Interviewer: How does a binder grip an exposed β-strand, where backbone groups need hydrogen-bond partners and small hydrophobic side chains lie among charged ones? That is the problem on this target, a nucleotide-binding universal stress protein of the UspA family from Bacillaceae.

The target sequence is: MQNIFLVPVDGSEQCLTAVDHAVEAALVSGYAIQLLNVQPRIHTQYAQTKVGKKTLESYKKETSDRILYQAEARTKGRVEVVCKTRWGIPAEEICEEARGIAVKGIFLAPRKPNKKLGSVTYKVLQKSTVPVTVIPV

The starting 70-residue minibinder is: PSREELEERELAEAIARALARARRSGEEISVVLDVQGHHVRILYEPRGDEYRISVYRDGRKIAEMRAPAQ

The predicted pose of the binder on its target:
Amino acid sequence: MQNIFLVPVDGSEQCLTAVDHAVEAALVSGYAIQLLNVQPRIHTQYAQTKVGKKTLESYKKETSDRILYQAEARTKGRVEVVCKTRWGIPAEEICEEARGIAVKGIFLAPRKPNKKLGSVTYKVLQKSTVPVTVIPV
Amino acid sequence: PSREELEERELAEAIARALARARRSGEEISVVLDVQGHHVRILYEPRGDEYRISVYRDGRKIAEMRAPAQ
Repeated sequence: MQNIFLVPVDGSEQCLTAVDHAVEAALVSGYAIQLLNVQPRIHTQYAQTKVGKKTLESYKKETSDRILYQAEARTKGRVEVVCKTRWGIPAEEICEEARGIAVKGIFLAPRKPNKKLGSVTYKVLQKSTVPVTVIPV
Repeated sequence: PSREELEERELAEAIARALARARRSGEEISVVLDVQGHHVRILYEPRGDEYRISVYRDGRKIAEMRAPAQ
């Protein structure tokens, strides 16, 4: 079974810096990387009534795929990349994925310079059972 | 071995490896790698008791196959 680093991505430029660092680490180790996008579950009755649950899920899946494949393009084919979408609360789904596939580490980037540590990064650091690398911006 | 033989071997290995990942996940995944200088994407979609596996080479679908989900 191939070892893998996990890189959550949300479409921001900061996530691409985390992808770059994960690629360099994966090249040294011979690992793959998994790009993970977490989309919120659709819970509001109003949105489901107005647009339909199927339509909303398709839109969110399309958004997730765009985020994932743009991040994959950043790797320039240098490493094997697994792309996956999960549905739920970001920090919870990130840590669940990391445990479920026994990743060797998680790479995260803060959203913007000069911002407080975001709630996702903070919660992942609290919950993770594997090394977490936080990439400064 | 020829480039074509190497490509086929690398592709078969990638499909098998990624199928194992898909089976553990139970959900859709895709795997992207370079095979002999070509961008290859392998998409695994759950379909009942099977996975539908689609292979894209440089953005063009070149194969489709099925495998048991177990």

Designer: All structures and binding outcomes here are computed, not measured. The binder lays its first strand alongside the target's, with Ser30 and Val32 making backbone hydrogen bonds to target Cys83 and Val81. From the binder's first helix, Arg17 forms a salt bridge with target Glu80. Each mutant is compared with the incumbent, the best design so far.

Interviewer: What does Arg24→Ala do in that helix?

Designer: It gives a predicted gain and becomes the incumbent. Arginine only grazes target Met1, and alanine makes no lasting contact. Binder Glu27 gains a salt bridge with target Lys84, which may account for the benefit.

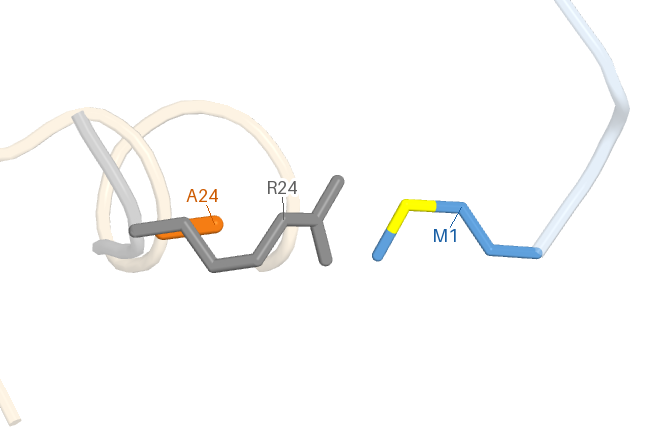
Arg24→Ala is shown with target Met1, with the old side chain gray, the new one orange and the target residue blue. These views use one predicted model apiece and draw its polar contacts as dashes; a bond that most other predictions lack is treated as absent in the text.

Interviewer: And Glu28→Tyr, in the loop after the helix?

Designer: Predicted affinity is lower, so glutamate stays. Tyrosine rests against target Lys61 where glutamate forms a salt bridge, and binder Ser25 loses its hydrogen bond to target Lys84. The charge pair seems worth having despite the like charge of nearby target Asp65.

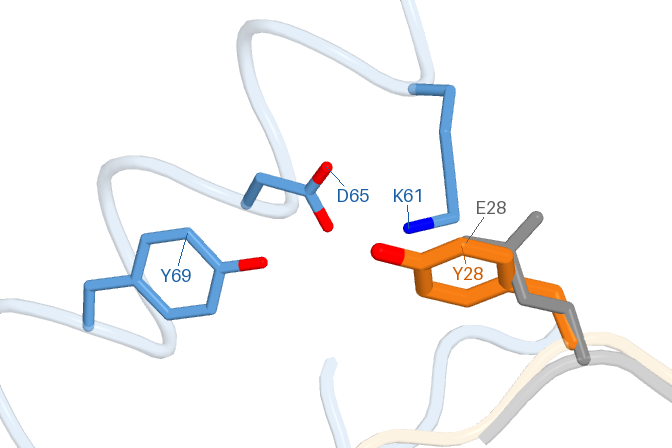
Glu28→Tyr is shown with target Lys61, Asp65 and Tyr69.

Interviewer: What about Arg41→Lys, on the second strand?

Designer: This mutant is expected to be a weaker binder. Arginine lies against target Tyr69 and, in this incumbent, pairs with target Glu72. Lysine holds neither contact, and binder Arg21 also leaves target Val82. Positive charge alone apparently cannot replace arginine's reach and flat guanidinium group.

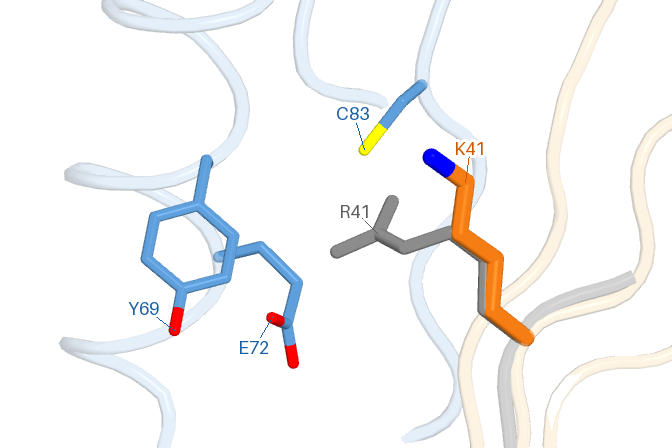
Arg41→Lys is shown with target Tyr69, Glu72 and Cys83.

Interviewer: How does Ser25→Asn fare in the first helix?

Designer: It brings a large predicted loss. Serine hydrogen-bonds to target Lys84, whereas the mutant cannot be placed reliably on the target. The larger amide may crowd this spot, but that is conjecture.

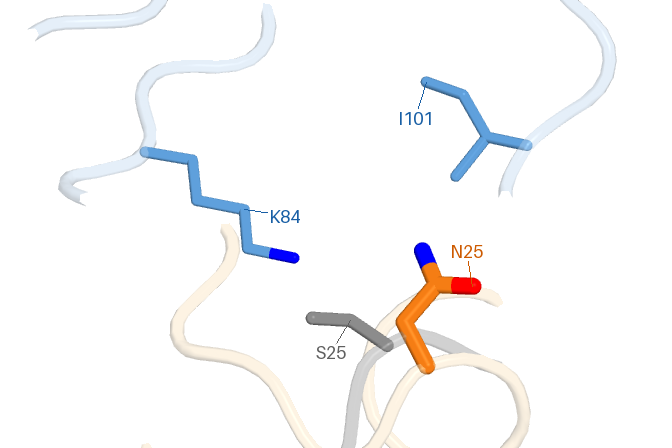
Ser25→Asn is overlaid on the incumbent's pose, with target Lys84 and Ile101.

Interviewer: And Ala63→Arg, on the fourth strand?

Designer: Predicted affinity is far higher, and the edit is carried forward with Ala24. Neither side chain makes steady contact with the target, so the contacts do not explain the gain.

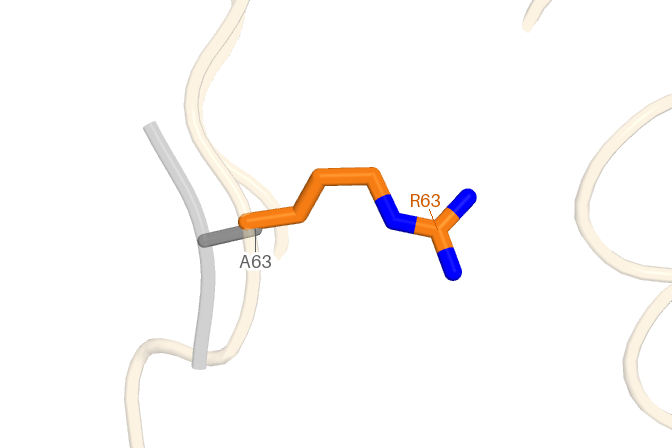
Ala63→Arg is shown with no target residue close enough to draw.

Interviewer: What happens with Ala18→Gly, in the first helix?

Designer: It scores above the incumbent and is kept too. Neither residue engages the target, and binder Ser25 loses its hydrogen bond to target Lys84. Glycine usually destabilizes helices, so this gain also lacks an evident cause.

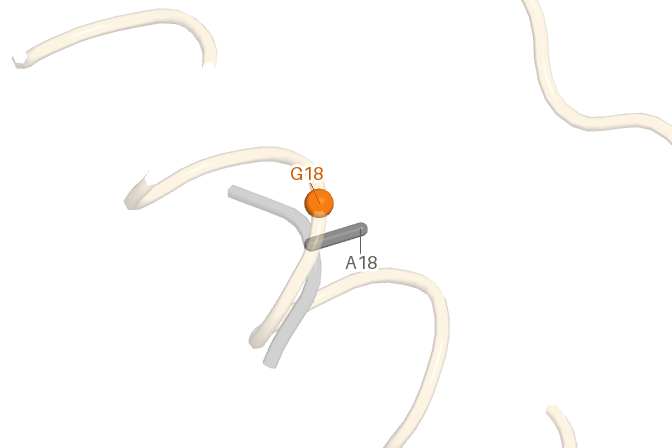
Ala18→Gly is shown with no target residue in drawing range.

Interviewer: And Arg21→Glu, a turn further along?

Designer: That is expected to be a much weaker binder. Arginine touches target Met1 and Val82 and hydrogen-bonds to the backbone of target Gln2. Glutamate keeps only the Val82 contact. Target Lys84 also loses its salt bridge with binder Glu27, though it regains the bond from Ser25. A negative charge may be unwelcome near target Glu80.

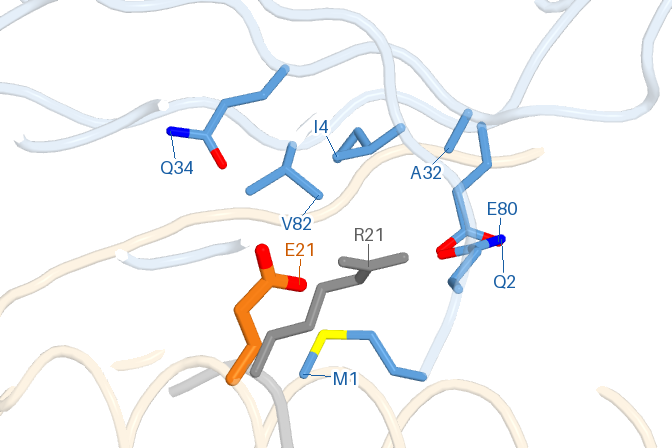
Arg21→Glu is shown with target residues including Met1, Gln2, Glu80 and Val82.

Interviewer: On the first strand, what does Ile29→Phe do?

Designer: Predicted affinity is about the same, and the incumbent stays. Isoleucine sits against target Val82 and Lys84, phenylalanine against Lys84 alone. Binder Arg21 loses its bond to target Gln2, while binder Glu27 pairs with target Arg86 but approaches the like charge of target Glu97. These shifts may cancel.

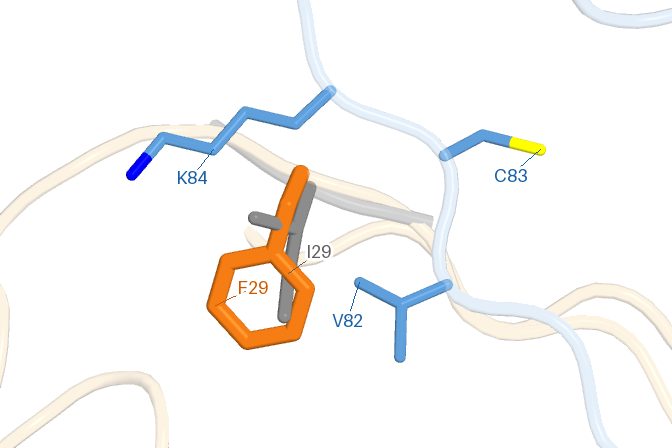
Ile29→Phe is shown with target Val82, Cys83 and Lys84.

Interviewer: And Val32→Met, on the same strand?

Designer: It scores level with the incumbent and is not kept. Both residues touch target Glu72 and hold the backbone bond to target Val81. Methionine also reaches target Tyr69 and Cys83, and binder His39 settles against Glu72, but the added contact brings no predicted advantage.

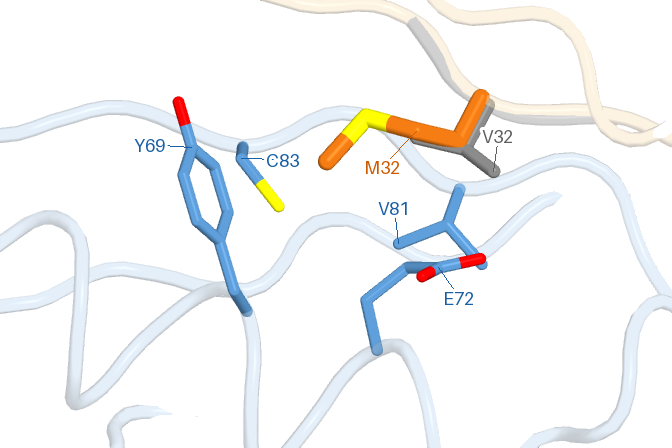
Val32→Met is shown with target Tyr69, Glu72, Val81 and Cys83.

Interviewer: What about Arg41→Phe, on the second strand?

Designer: The predicted loss is large. An aromatic ring could in principle stack on target Tyr69, but phenylalanine fails to keep arginine's contact there, and binder His39 loses its hydrogen bond to target Glu72. Together with lysine, this suggests the position needs a long side chain whose tip is both flat and positive.

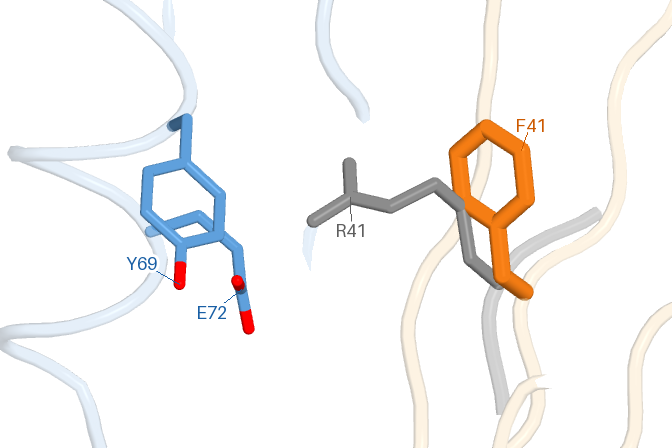
Arg41→Phe is shown with target Tyr69 and Glu72.

Interviewer: How does Asp34→Gly fare on the first strand?

Designer: There is no clear predicted change, so aspartate remains. Either residue merely brushes target Gly77, suggesting that this side chain contributes little to the interface.

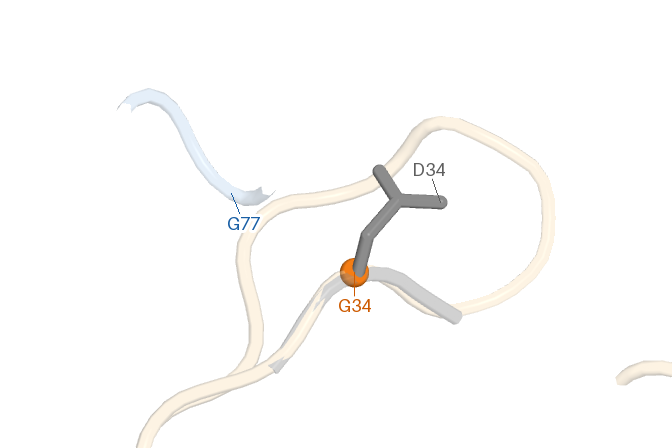
Asp34→Gly is shown with target Gly77.

Interviewer: And Ile29→Leu?

Designer: It is expected to bind about as well as the incumbent, which stands. Leucine covers target Val82 and Lys84 as isoleucine does. Valine and the hydrocarbon stem of lysine seem to accept hydrophobic partners of several shapes.

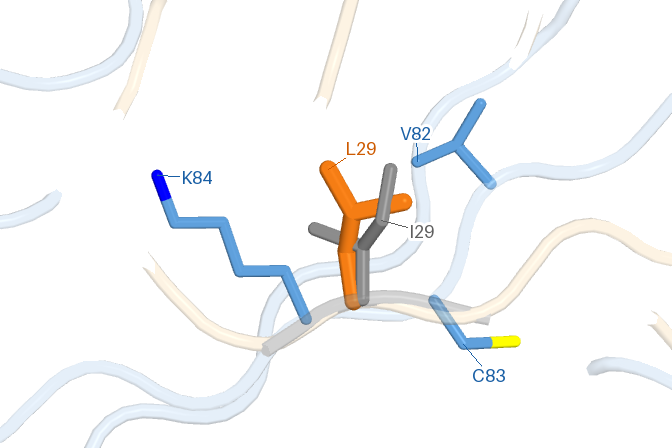
Ile29→Leu is shown with target Val82, Cys83 and Lys84.

Interviewer: What does the neighboring Ser30→Leu do?

Designer: Predicted affinity hardly moves, and serine stays. Leucine preserves the backbone bond to target Cys83 and adds side-chain contact with it. Binder His39 loses its hydrogen bond to target Glu72, possibly offsetting that addition.

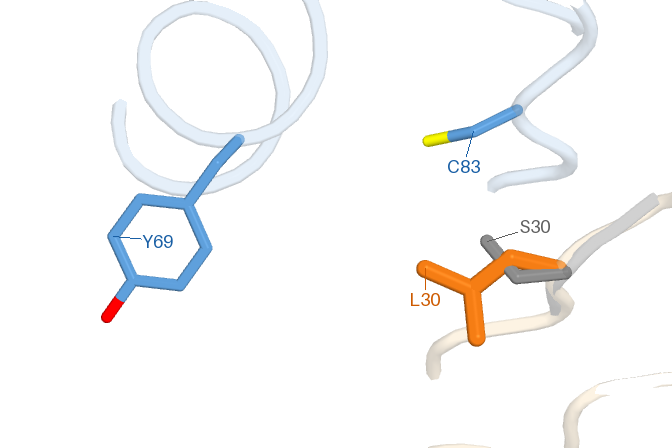
Ser30→Leu is shown with target Tyr69 and Cys83.

Interviewer: And Val31→Phe, next along the strand?

Designer: The mutant roughly ties with the incumbent and is set aside. Valine touches target Glu80, while the ring extends to target Val82 as well, and binder Ser25 regains its bond to target Lys84. There appears to be room for bulk without any need for it.

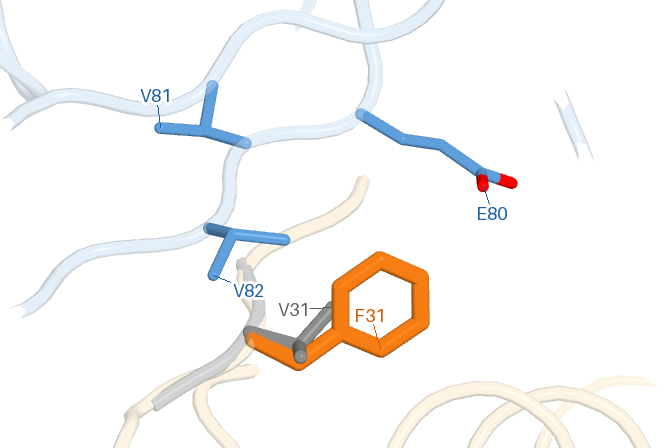
Val31→Phe is shown with target Glu80, Val81 and Val82.

Interviewer: What about Ser30→Met?

Designer: Neither a gain nor a loss is predicted, so it is not adopted. Methionine makes the same backbone bond to target Cys83 as serine. That bond needs no particular side chain, which probably explains why serine, leucine and methionine fare alike.

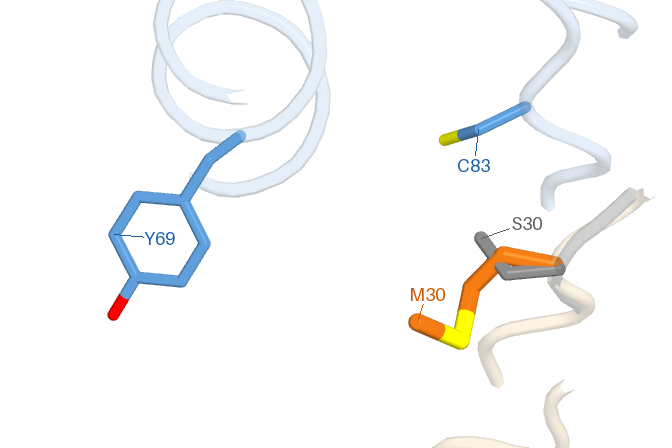
Ser30→Met is shown with target Tyr69 and Cys83.

Interviewer: Back in the helix, how does Arg21→His fare?

Designer: Predicted affinity is essentially unchanged, and arginine remains. Histidine gives up target Met1 and Gln2 but keeps Val82, touches Ile101 and hydrogen-bonds to Gln34. Binder Ser25 also bonds to target Lys84 again. Arginine's contacts thus look replaceable, and glutamate's trouble may be its charge or its lack of substitute contacts.

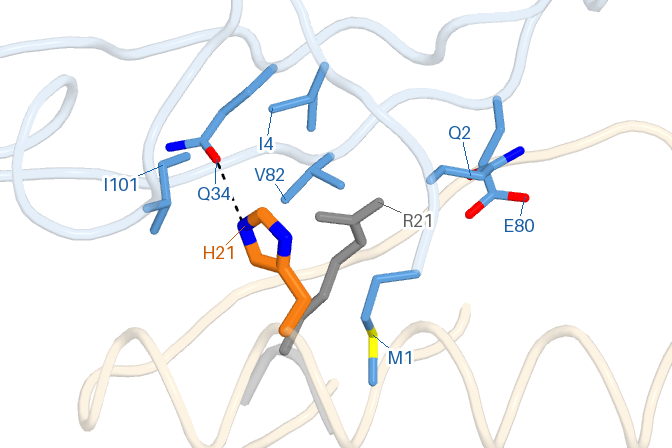
Arg21→His is shown with target residues including Met1, Gln2, Gln34, Val82 and Ile101.

Interviewer: And Glu27→Gln, in the loop?

Designer: It scores about even with the incumbent, which is retained. Both side chains lie against target Lys84, and glutamine replaces the salt bridge with a hydrogen bond. A neutral polar partner seems sufficient here.

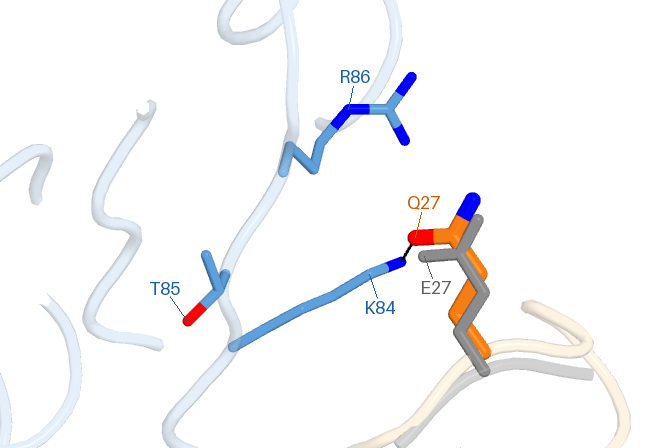
Glu27→Gln is shown with target Lys84, Thr85 and Arg86.

Interviewer: What does Val31→Ile do on the first strand?

Designer: Expected binding is much the same, so valine stays. Isoleucine keeps the contact with target Glu80 and adds target Val82. As with phenylalanine, reaching further seems to earn nothing.

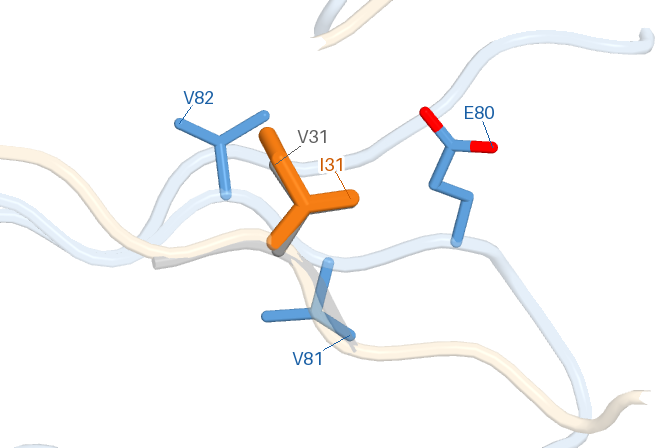
Val31→Ile is shown with target Glu80, Val81 and Val82.

Interviewer: Which design comes out best overall?

Designer: The one carrying Ala18→Gly/Arg24→Ala/Ala63→Arg. It is expected to be a much stronger binder than the start, and its interface is modelled with confidence.

Its sequence is: PSREELEERELAEAIARGLARARASGEEISVVLDVQGHHVRILYEPRGDEYRISVYRDGRKIREMRAPAQ

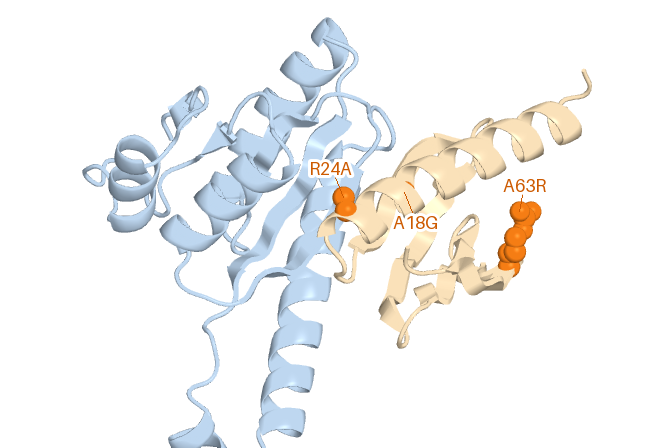
The whole complex shows the target in pale blue and the binder in pale orange, with Ala18→Gly/Arg24→Ala/Ala63→Arg as orange spheres.

Interviewer: So what does this target want from a binder?

Designer: The predictions favor a strand whose backbone pairs with target Cys83 and Val81 through binder positions 30 and 32, where the side chains can vary. Hydrophobic residues at binder positions 29, 31 and 33 cover target Val82, Lys84 and Glu80, and extra bulk along this strand offers no clear predicted gain.

Around it, they favor complementary polar groups: binder Arg17 for target Glu80, Glu28 for target Lys61, His39 for target Glu72, and glutamate or glutamine at position 27 for target Lys84. Binder position 41 prefers arginine against target Tyr69, while position 21 takes arginine or histidine against target Val82. Binder Gly18, Ala24 and Arg63 are favored without steady target contact, so positions outside the interface deserve attention too.

The binder residues to avoid, on these predictions, are glutamate at 21, asparagine at 25, tyrosine at 28, and lysine or phenylalanine at 41.